Interviewer: The target is the membrane-bound lysozyme inhibitor of c-type lysozyme from Hyphomicrobiales, and the binder is a nanobody.

Target sequence: MSFRLLSRLSTAVSLLLLPAIAEAKLARCFTTSDGYYDCDFRATDKDGSFEISAKRKPRYILVMEEPGLASAFVNLGTDRNVSLPGKFKRNKQDLACWFNDESRTRICAW

Starting nanobody: DVQLVESGGGLVQPGGSLRLSCAASESISSIDALAWYRQGPGEQRELVAVILGGGKTDYADSVKGRFTISRDNAKNMVYLLMSNLRPEDTAVYYCNRLGAAPWGQGTQVTVSS

A model of the two together, with the target as the first chain:
Amino acid sequence: MSFRLLSRLSTAVSLLLLPAIAEAKLARCFTTSDGYYDCDFRATDKDGSFEISAKRKPRYILVMEEPGLASAFVNLGTDRNVSLPGKFKRNKQDLACWFNDESRTRICAW
Amino acid sequence: DVQLVESGGGLVQPGGSLRLSCAASESISSIDALAWYRQGPGEQRELVAVILGGGKTDYADSVKGRFTISRDNAKNMVYLLMSNLRPEDTAVYYCNRLGAAPWGQGTQVTVSS
Repeated sequence: MSFRLLSRLSTAVSLLLLPAIAEAKLARCFTTSDGYYDCDFRATDKDGSFEISAKRKPRYILVMEEPGLASAFVNLGTDRNVSLPGKFKRNKQDLACWFNDESRTRICAW
Repeated sequence: DVQLVESGGGLVQPGGSLRLSCAASESISSIDALAWYRQGPGEQRELVAVILGGGKTDYADSVKGRFTISRDNAKNMVYLLMSNLRPEDTAVYYCNRLGAAPWGQGTQVTVSS
């Protein structure tokens, strides 16, 4: 009786802890330019900064400067981000929404 | 979806000027960003100029001071005024709002002595 030992190959790949890629969540977005649409939401830091993106929509990046106040950028399909003018303030009645008084732009992600 | 059609390209000598036009199929007044891109021979498409809904503009460093983007919401038009053209400005120029397909056919600008 010969026991065949299953020799495990030195390529133990199945449990490698890869560094976590920033996770996208399915969300419902609103922007002044595009109205309501389904989007991917990705948190970019622990301070509440985030990105929203969708097929055939610009990618928006909000970077927290302080609680309830953000700078924003738009990516238009290149490696360059374009700074949006003014600041986005969080709406106190709907915390998913941010409003820019200078451009009259709203960005929401629920 | 808004369709955007480019025109106004041509052959021009170094130091010359051209104005490109972009006609939109429907209202552009609520669109947050409209942009010109270009793609030179064997190169990736690059962002050249942006006009934002509030009227602010931004440019690639290579064209800043020579190119001017503008929009006419009443006519649903976006323009690119190009001055002091250089051979390296030779490209197909595209107007887009999304930075993604579908792209228009573009308009060829050729700067050559």

How does it sit?

Designer: All structures and binding effects here are computed, not measured. Numbering runs sequentially along each chain, without an antibody scheme. The nanobody's Ala33, Tyr37 and Val50 gather around target Leu76, and its Leu52 rests on target Leu84 and Pro85. Its Asp32 hydrogen-bonds to target Ser33 and Tyr60, while its Asp58 and Arg97 form salt bridges with target Arg80 and Asp34, respectively.

Interviewer: What does Leu98→Gln do in CDR3?

Designer: It is predicted to bind much better and becomes the running best. Leucine lies against target Arg56 and Pro58; glutamine keeps only Arg56. A polar amide may suit that charged neighborhood, but with several CDR2 contacts also lost, the contacts don't explain so large a gain.

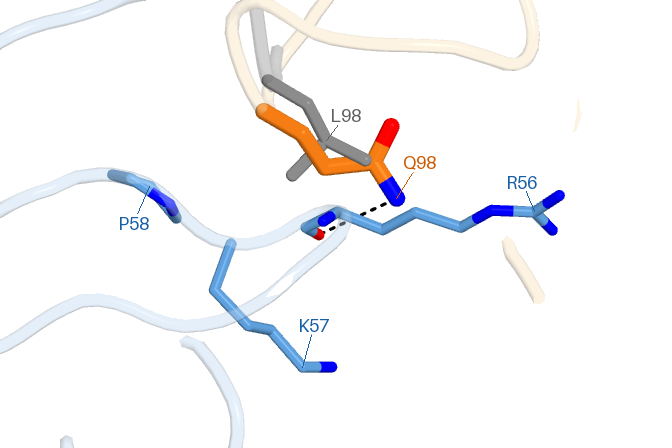
Leu98→Gln beside target Arg56, Lys57 and Pro58, with the old side chain gray, the new one orange and target residues blue. Throughout, dashed lines are the polar contacts of just the one model drawn; a bond that most other predictions lack is treated as absent in the text.

Interviewer: And Gly99→Ser, next door?

Designer: That is predicted to be very harmful. Glycine just brushes target Leu76 and Gly77, and with serine the nanobody has no reliable placement. The loop may need glycine's small size or backbone freedom.

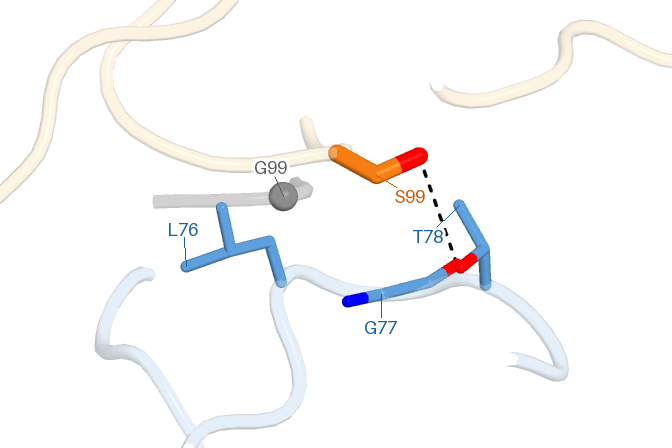
Gly99→Ser near target Leu76, Gly77 and Thr78.

Interviewer: What about Tyr59→Leu/Gly99→Leu, spanning CDR2 and CDR3?

Designer: The variant is predicted to bind far worse. Tyr59 only grazes target Arg80 beforehand, and no dependable complex emerges afterward. Losing Gly99 is a plausible cause, given the serine result, but the mutations aren't separated.

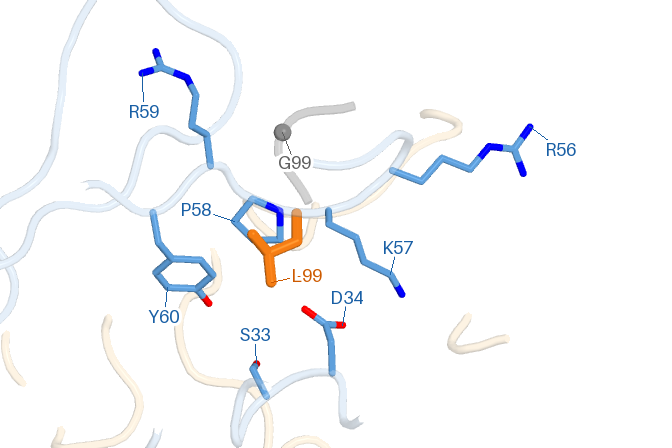
Gly99→Leu, overlaid on the earlier design's pose, with target Ser33, Asp34 and Arg56 through Tyr60.

Interviewer: How does Asp32→Ser fare in CDR1?

Designer: It is predicted to be strongly harmful. Serine preserves hydrogen bonds to target Ser33 and Tyr60 but stops packing against Ser33. Elsewhere, the nanobody's Leu47 and Asp58 lose touch with target Thr78 and Val82. Aspartate's shape or charge may help seat the binder.

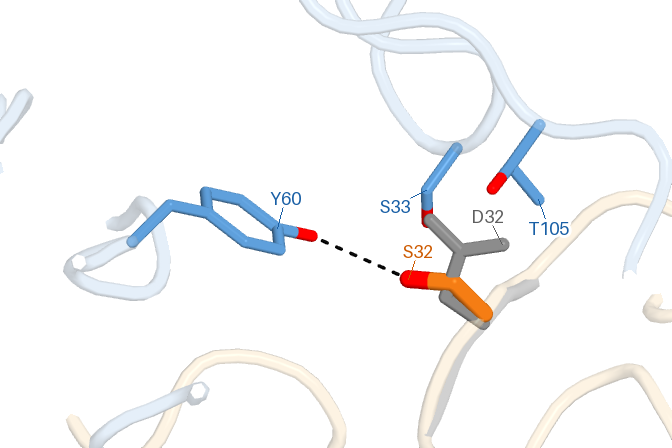
Asp32→Ser with target Ser33, Tyr60 and Thr105.

Interviewer: Take Asp58→Glu/Arg97→Thr, in CDR2 and CDR3.

Designer: Predicted binding is much worse, and no trustworthy pose remains. Both original residues form salt bridges, to target Arg80 and Asp34. Glutamate lengthens one partner and threonine removes the other's charge, so either could be responsible.

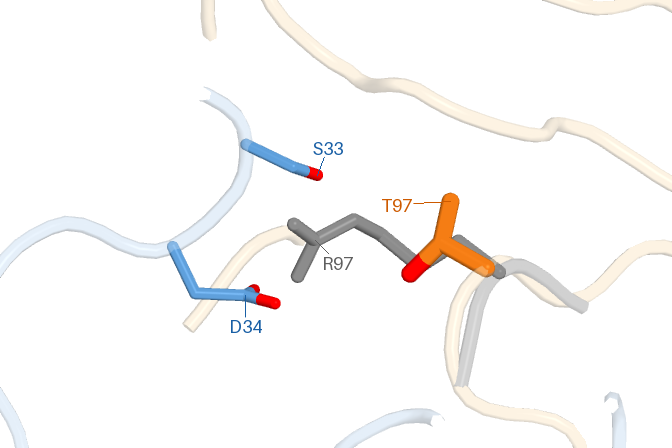
Arg97→Thr near target Ser33 and Asp34.

Interviewer: And Ser30→Gly/Ala101→Glu, in CDR1 and CDR3?

Designer: This pair is predicted to be harmful. Before and after, position 30 skims target Thr32 and Ser33, and position 101 skims target Arg56, with no salt bridge from glutamate. The nanobody's Asp58 slips off target Val82, but the cause is unclear.

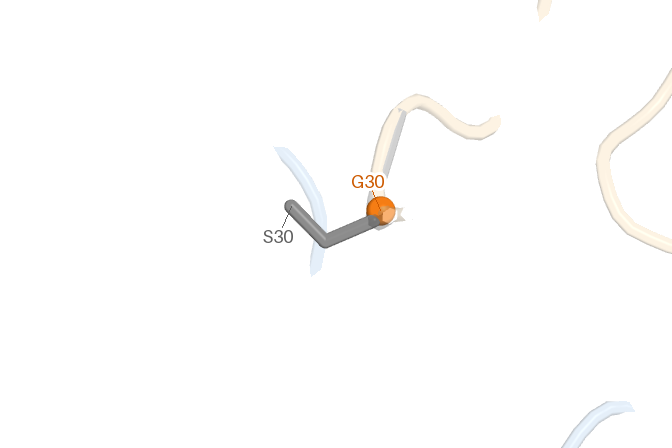
Ser30→Gly, with no target residue close enough to be drawn.

Interviewer: What happens with Pro102→Phe in CDR3?

Designer: It is predicted to bind far worse. Proline hardly reaches target Arg56, yet phenylalanine leaves the docking uncertain. Proline's rigid ring may hold the loop in shape.

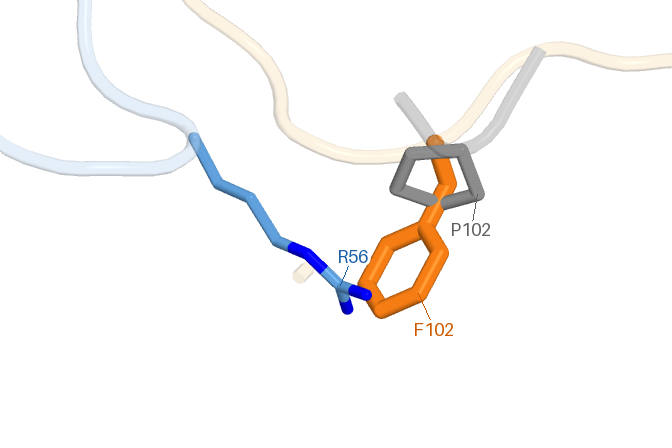
Pro102→Phe, superimposed on the earlier design's pose, near target Arg56.

Interviewer: And the neighboring Ala101→Val?

Designer: That is predicted to be very harmful. Alanine sits at the fringe of target Arg56, and valine yields no convincing pose. Branching close to the backbone might disturb the loop, though the contacts don't settle it.

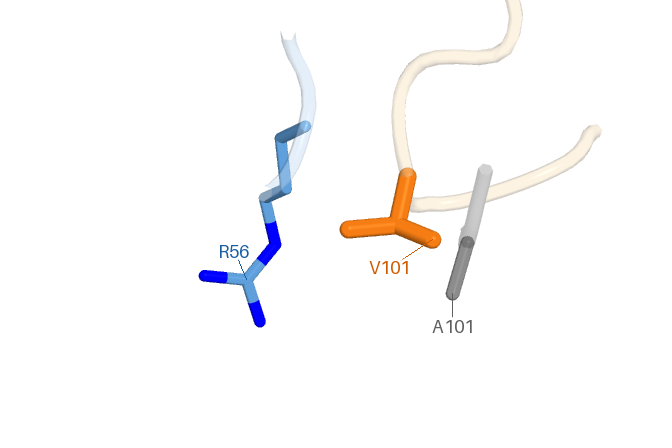
Ala101→Val beside target Arg56.

Interviewer: What about Arg97→Ser alone?

Designer: The variant is predicted to bind worse. Arginine pairs with target Asp34 and hydrogen-bonds to the backbone of target Ser33; serine merely brushes target Pro58. It probably lacks the reach and charge for this acidic spot.

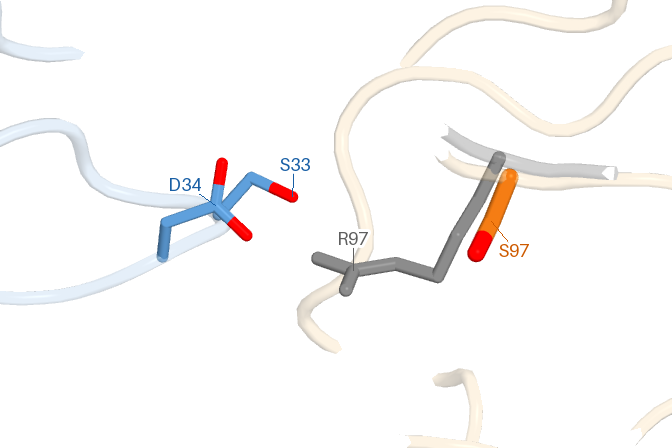
Arg97→Ser with target Ser33 and Asp34.

Interviewer: How does Asp32→Asn do?

Designer: It is predicted to be harmful. Asparagine retains the contacts with target Ser33 and Tyr60 and adds a hydrogen bond to target Thr105. As with serine, though, the nanobody's Leu47 and Asp58 leave target Thr78 and Val82. Both replacements are neutral, suggesting that charge matters.

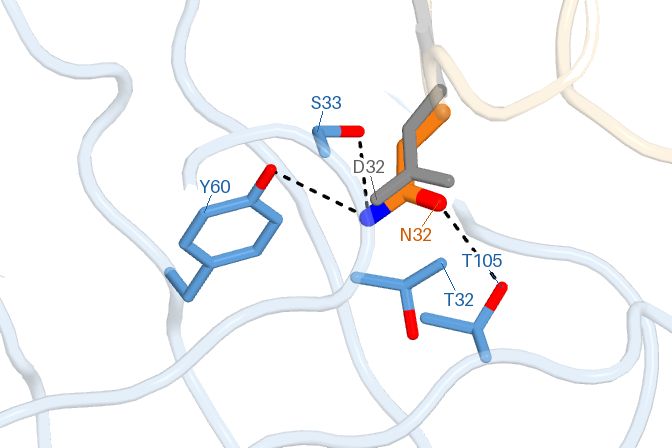
Asp32→Asn among target Thr32, Ser33, Tyr60 and Thr105.

Interviewer: And Ala33→Ile in CDR1?

Designer: This is predicted to be helpful, and it joins Gln98 in the running best. Alanine touches only target Leu76, whereas isoleucine also reaches Tyr60 and Val74, apparently filling out a hydrophobic patch. The nanobody's Gln98 gains a hydrogen bond to target Asp34, although its Asp32 loses the one to Tyr60.

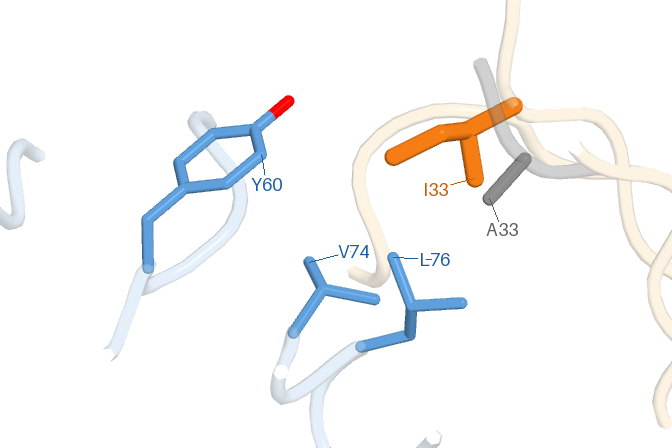
Ala33→Ile against target Tyr60, Val74 and Leu76.

Interviewer: What does Ile33→Tyr/Ala101→Leu do?

Designer: It is predicted to bind much worse, with no credible placement. Tyrosine may be too bulky for the patch isoleucine fills. But Ala101, whose backbone now hydrogen-bonds to target Arg56, also changes, so the blame can't be assigned.

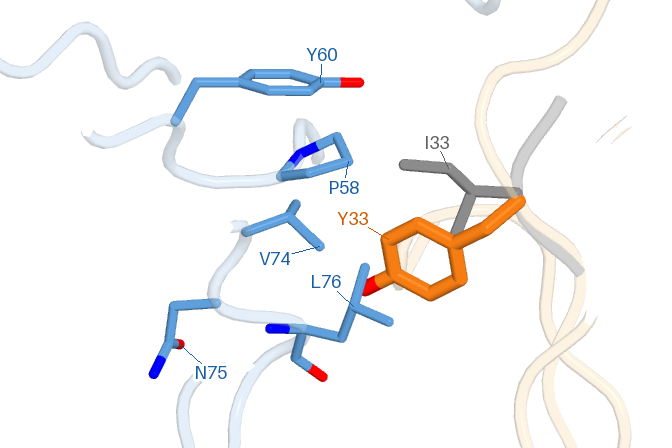
Ile33→Tyr, laid onto the earlier design's pose, with target Pro58, Tyr60, Val74, Asn75 and Leu76.

Interviewer: And Asp32→Glu/Gln98→Tyr?

Designer: Together they are predicted to be highly harmful. Glutamate still touches target Ser33 but loses the hydrogen bond to it, along with packing on target Thr105. Tyrosine covers target Arg56, Lys57 and Pro58 as glutamine does, without hydrogen-bonding to Asp34 or the Arg56 backbone. Lost polar pairing at either position could explain it.

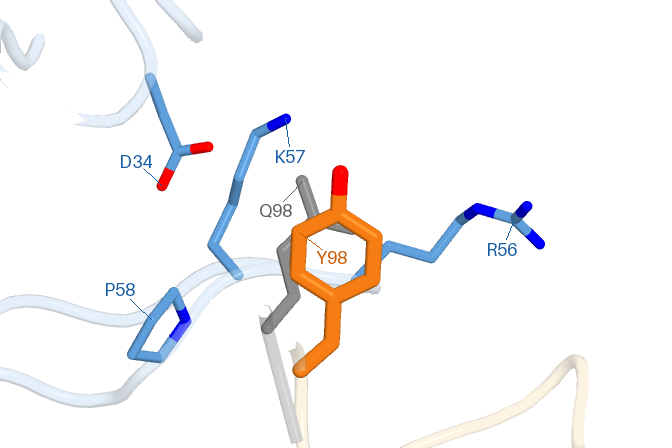
Gln98→Tyr with target Asp34, Arg56, Lys57 and Pro58.

Interviewer: What about Ile31→Asp/Ala101→Gln, in CDR1 and CDR3?

Designer: The variant is predicted to bind better, and both mutations enter the running best. Isoleucine scarcely meets target Ser33, while aspartate settles against Thr32 and Ser33, whose hydroxyls may suit a polar neighbor. Position 101 gives up its backbone hydrogen bond to target Arg56. Framework Leu47 gains packing on target Thr78 and Arg80, plus a backbone hydrogen bond to Arg80. Neither mutation can be credited alone.

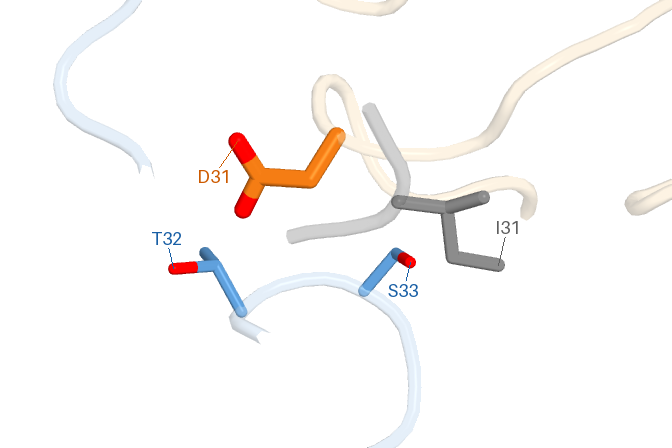
Ile31→Asp beside target Thr32 and Ser33.

Interviewer: How does Leu52→Met fare in CDR2?

Designer: It is predicted to be harmful. Leucine spans target Val82 and Leu84; methionine keeps only Val82. The branched shape seems to fit better. The nanobody's Arg97 regains a salt bridge with target Asp34 that the running best lacks, but its Leu47 loses the hydrogen bond to target Arg80.

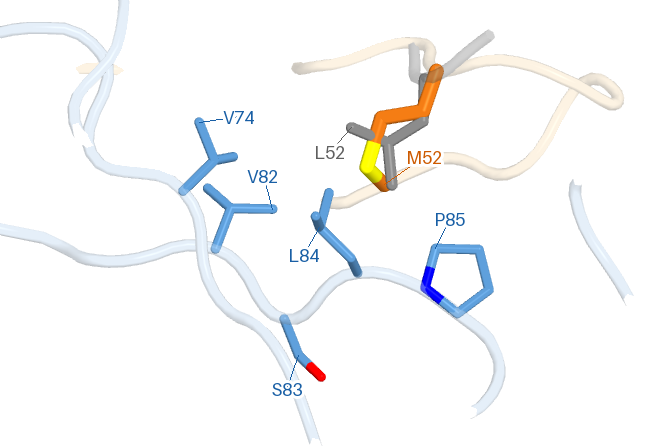
Leu52→Met near target Val74, Val82, Ser83, Leu84 and Pro85.

Interviewer: And Val50→Gln, also in CDR2?

Designer: Predicted binding is far worse. Valine rests on target Leu76, and glutamine leaves no well-defined complex. A longer, polar side chain is probably costly to bury against that leucine.

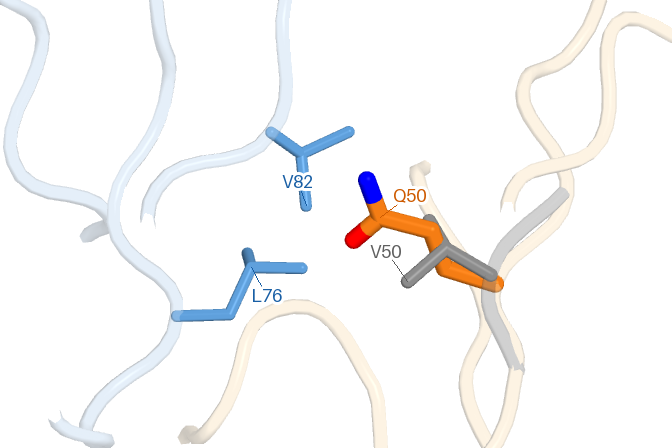
Val50→Gln, placed on the earlier design's pose, with target Leu76 and Val82.

Interviewer: What about Ile33→Val/Tyr59→Asp?

Designer: That is predicted to be very harmful. The shorter valine keeps target Leu76 but loses Val74. Asp59 makes a backbone hydrogen bond to target Arg80, which tyrosine only grazes, while the nanobody's Leu47 loses its hold on that arginine. Either mutation could contribute.

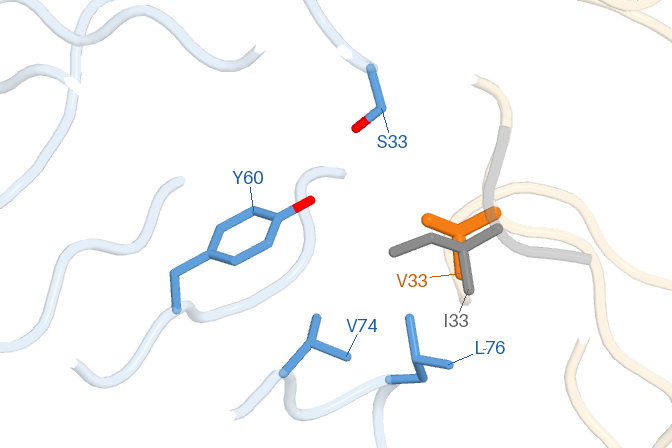
Ile33→Val with target Ser33, Tyr60, Val74 and Leu76.

Interviewer: Which design is best overall?

Designer: The one carrying Ile31→Asp/Ala33→Ile/Leu98→Gln/Ala101→Gln. It is predicted to bind much better than the start, with a confidently modelled interface.

Final sequence: DVQLVESGGGLVQPGGSLRLSCAASESISSDDILAWYRQGPGEQRELVAVILGGGKTDYADSVKGRFTISRDNAKNMVYLLMSNLRPEDTAVYYCNRQGAQPWGQGTQVTVSS

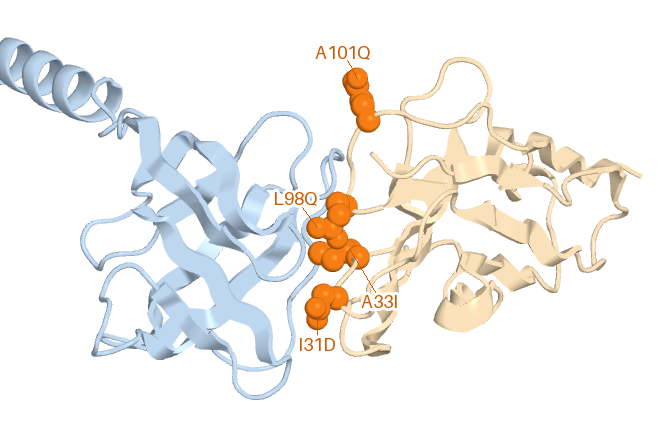
The final complex, with the target pale blue, the binder pale orange and side chains that differ from the start as orange spheres.

Interviewer: What does this target want from a binder?

Designer: The predictions favor aliphatic side chains over target Val74, Leu76, Val82 and Leu84, supplied by the nanobody's Ile33, Val50 and Leu52. Framework Tyr37 and Leu47 hold the target's Leu76-to-Arg80 stretch, and binder Asp58 pairs with Arg80.

Around target Thr32, Ser33 and Asp34, they favor polar partners: Gln98, Asp32 and possibly Asp31, which arrives only together with Gln101. Arginine beats serine at binder position 97, though its salt bridge is absent from the final model.

They disfavor replacing the nanobody's Gly99 or Pro102, neutralizing Asp32, or placing glutamine at 50, methionine at 52 or valine at 101. Even residues that hardly meet the target may be preserving the loop shape it needs.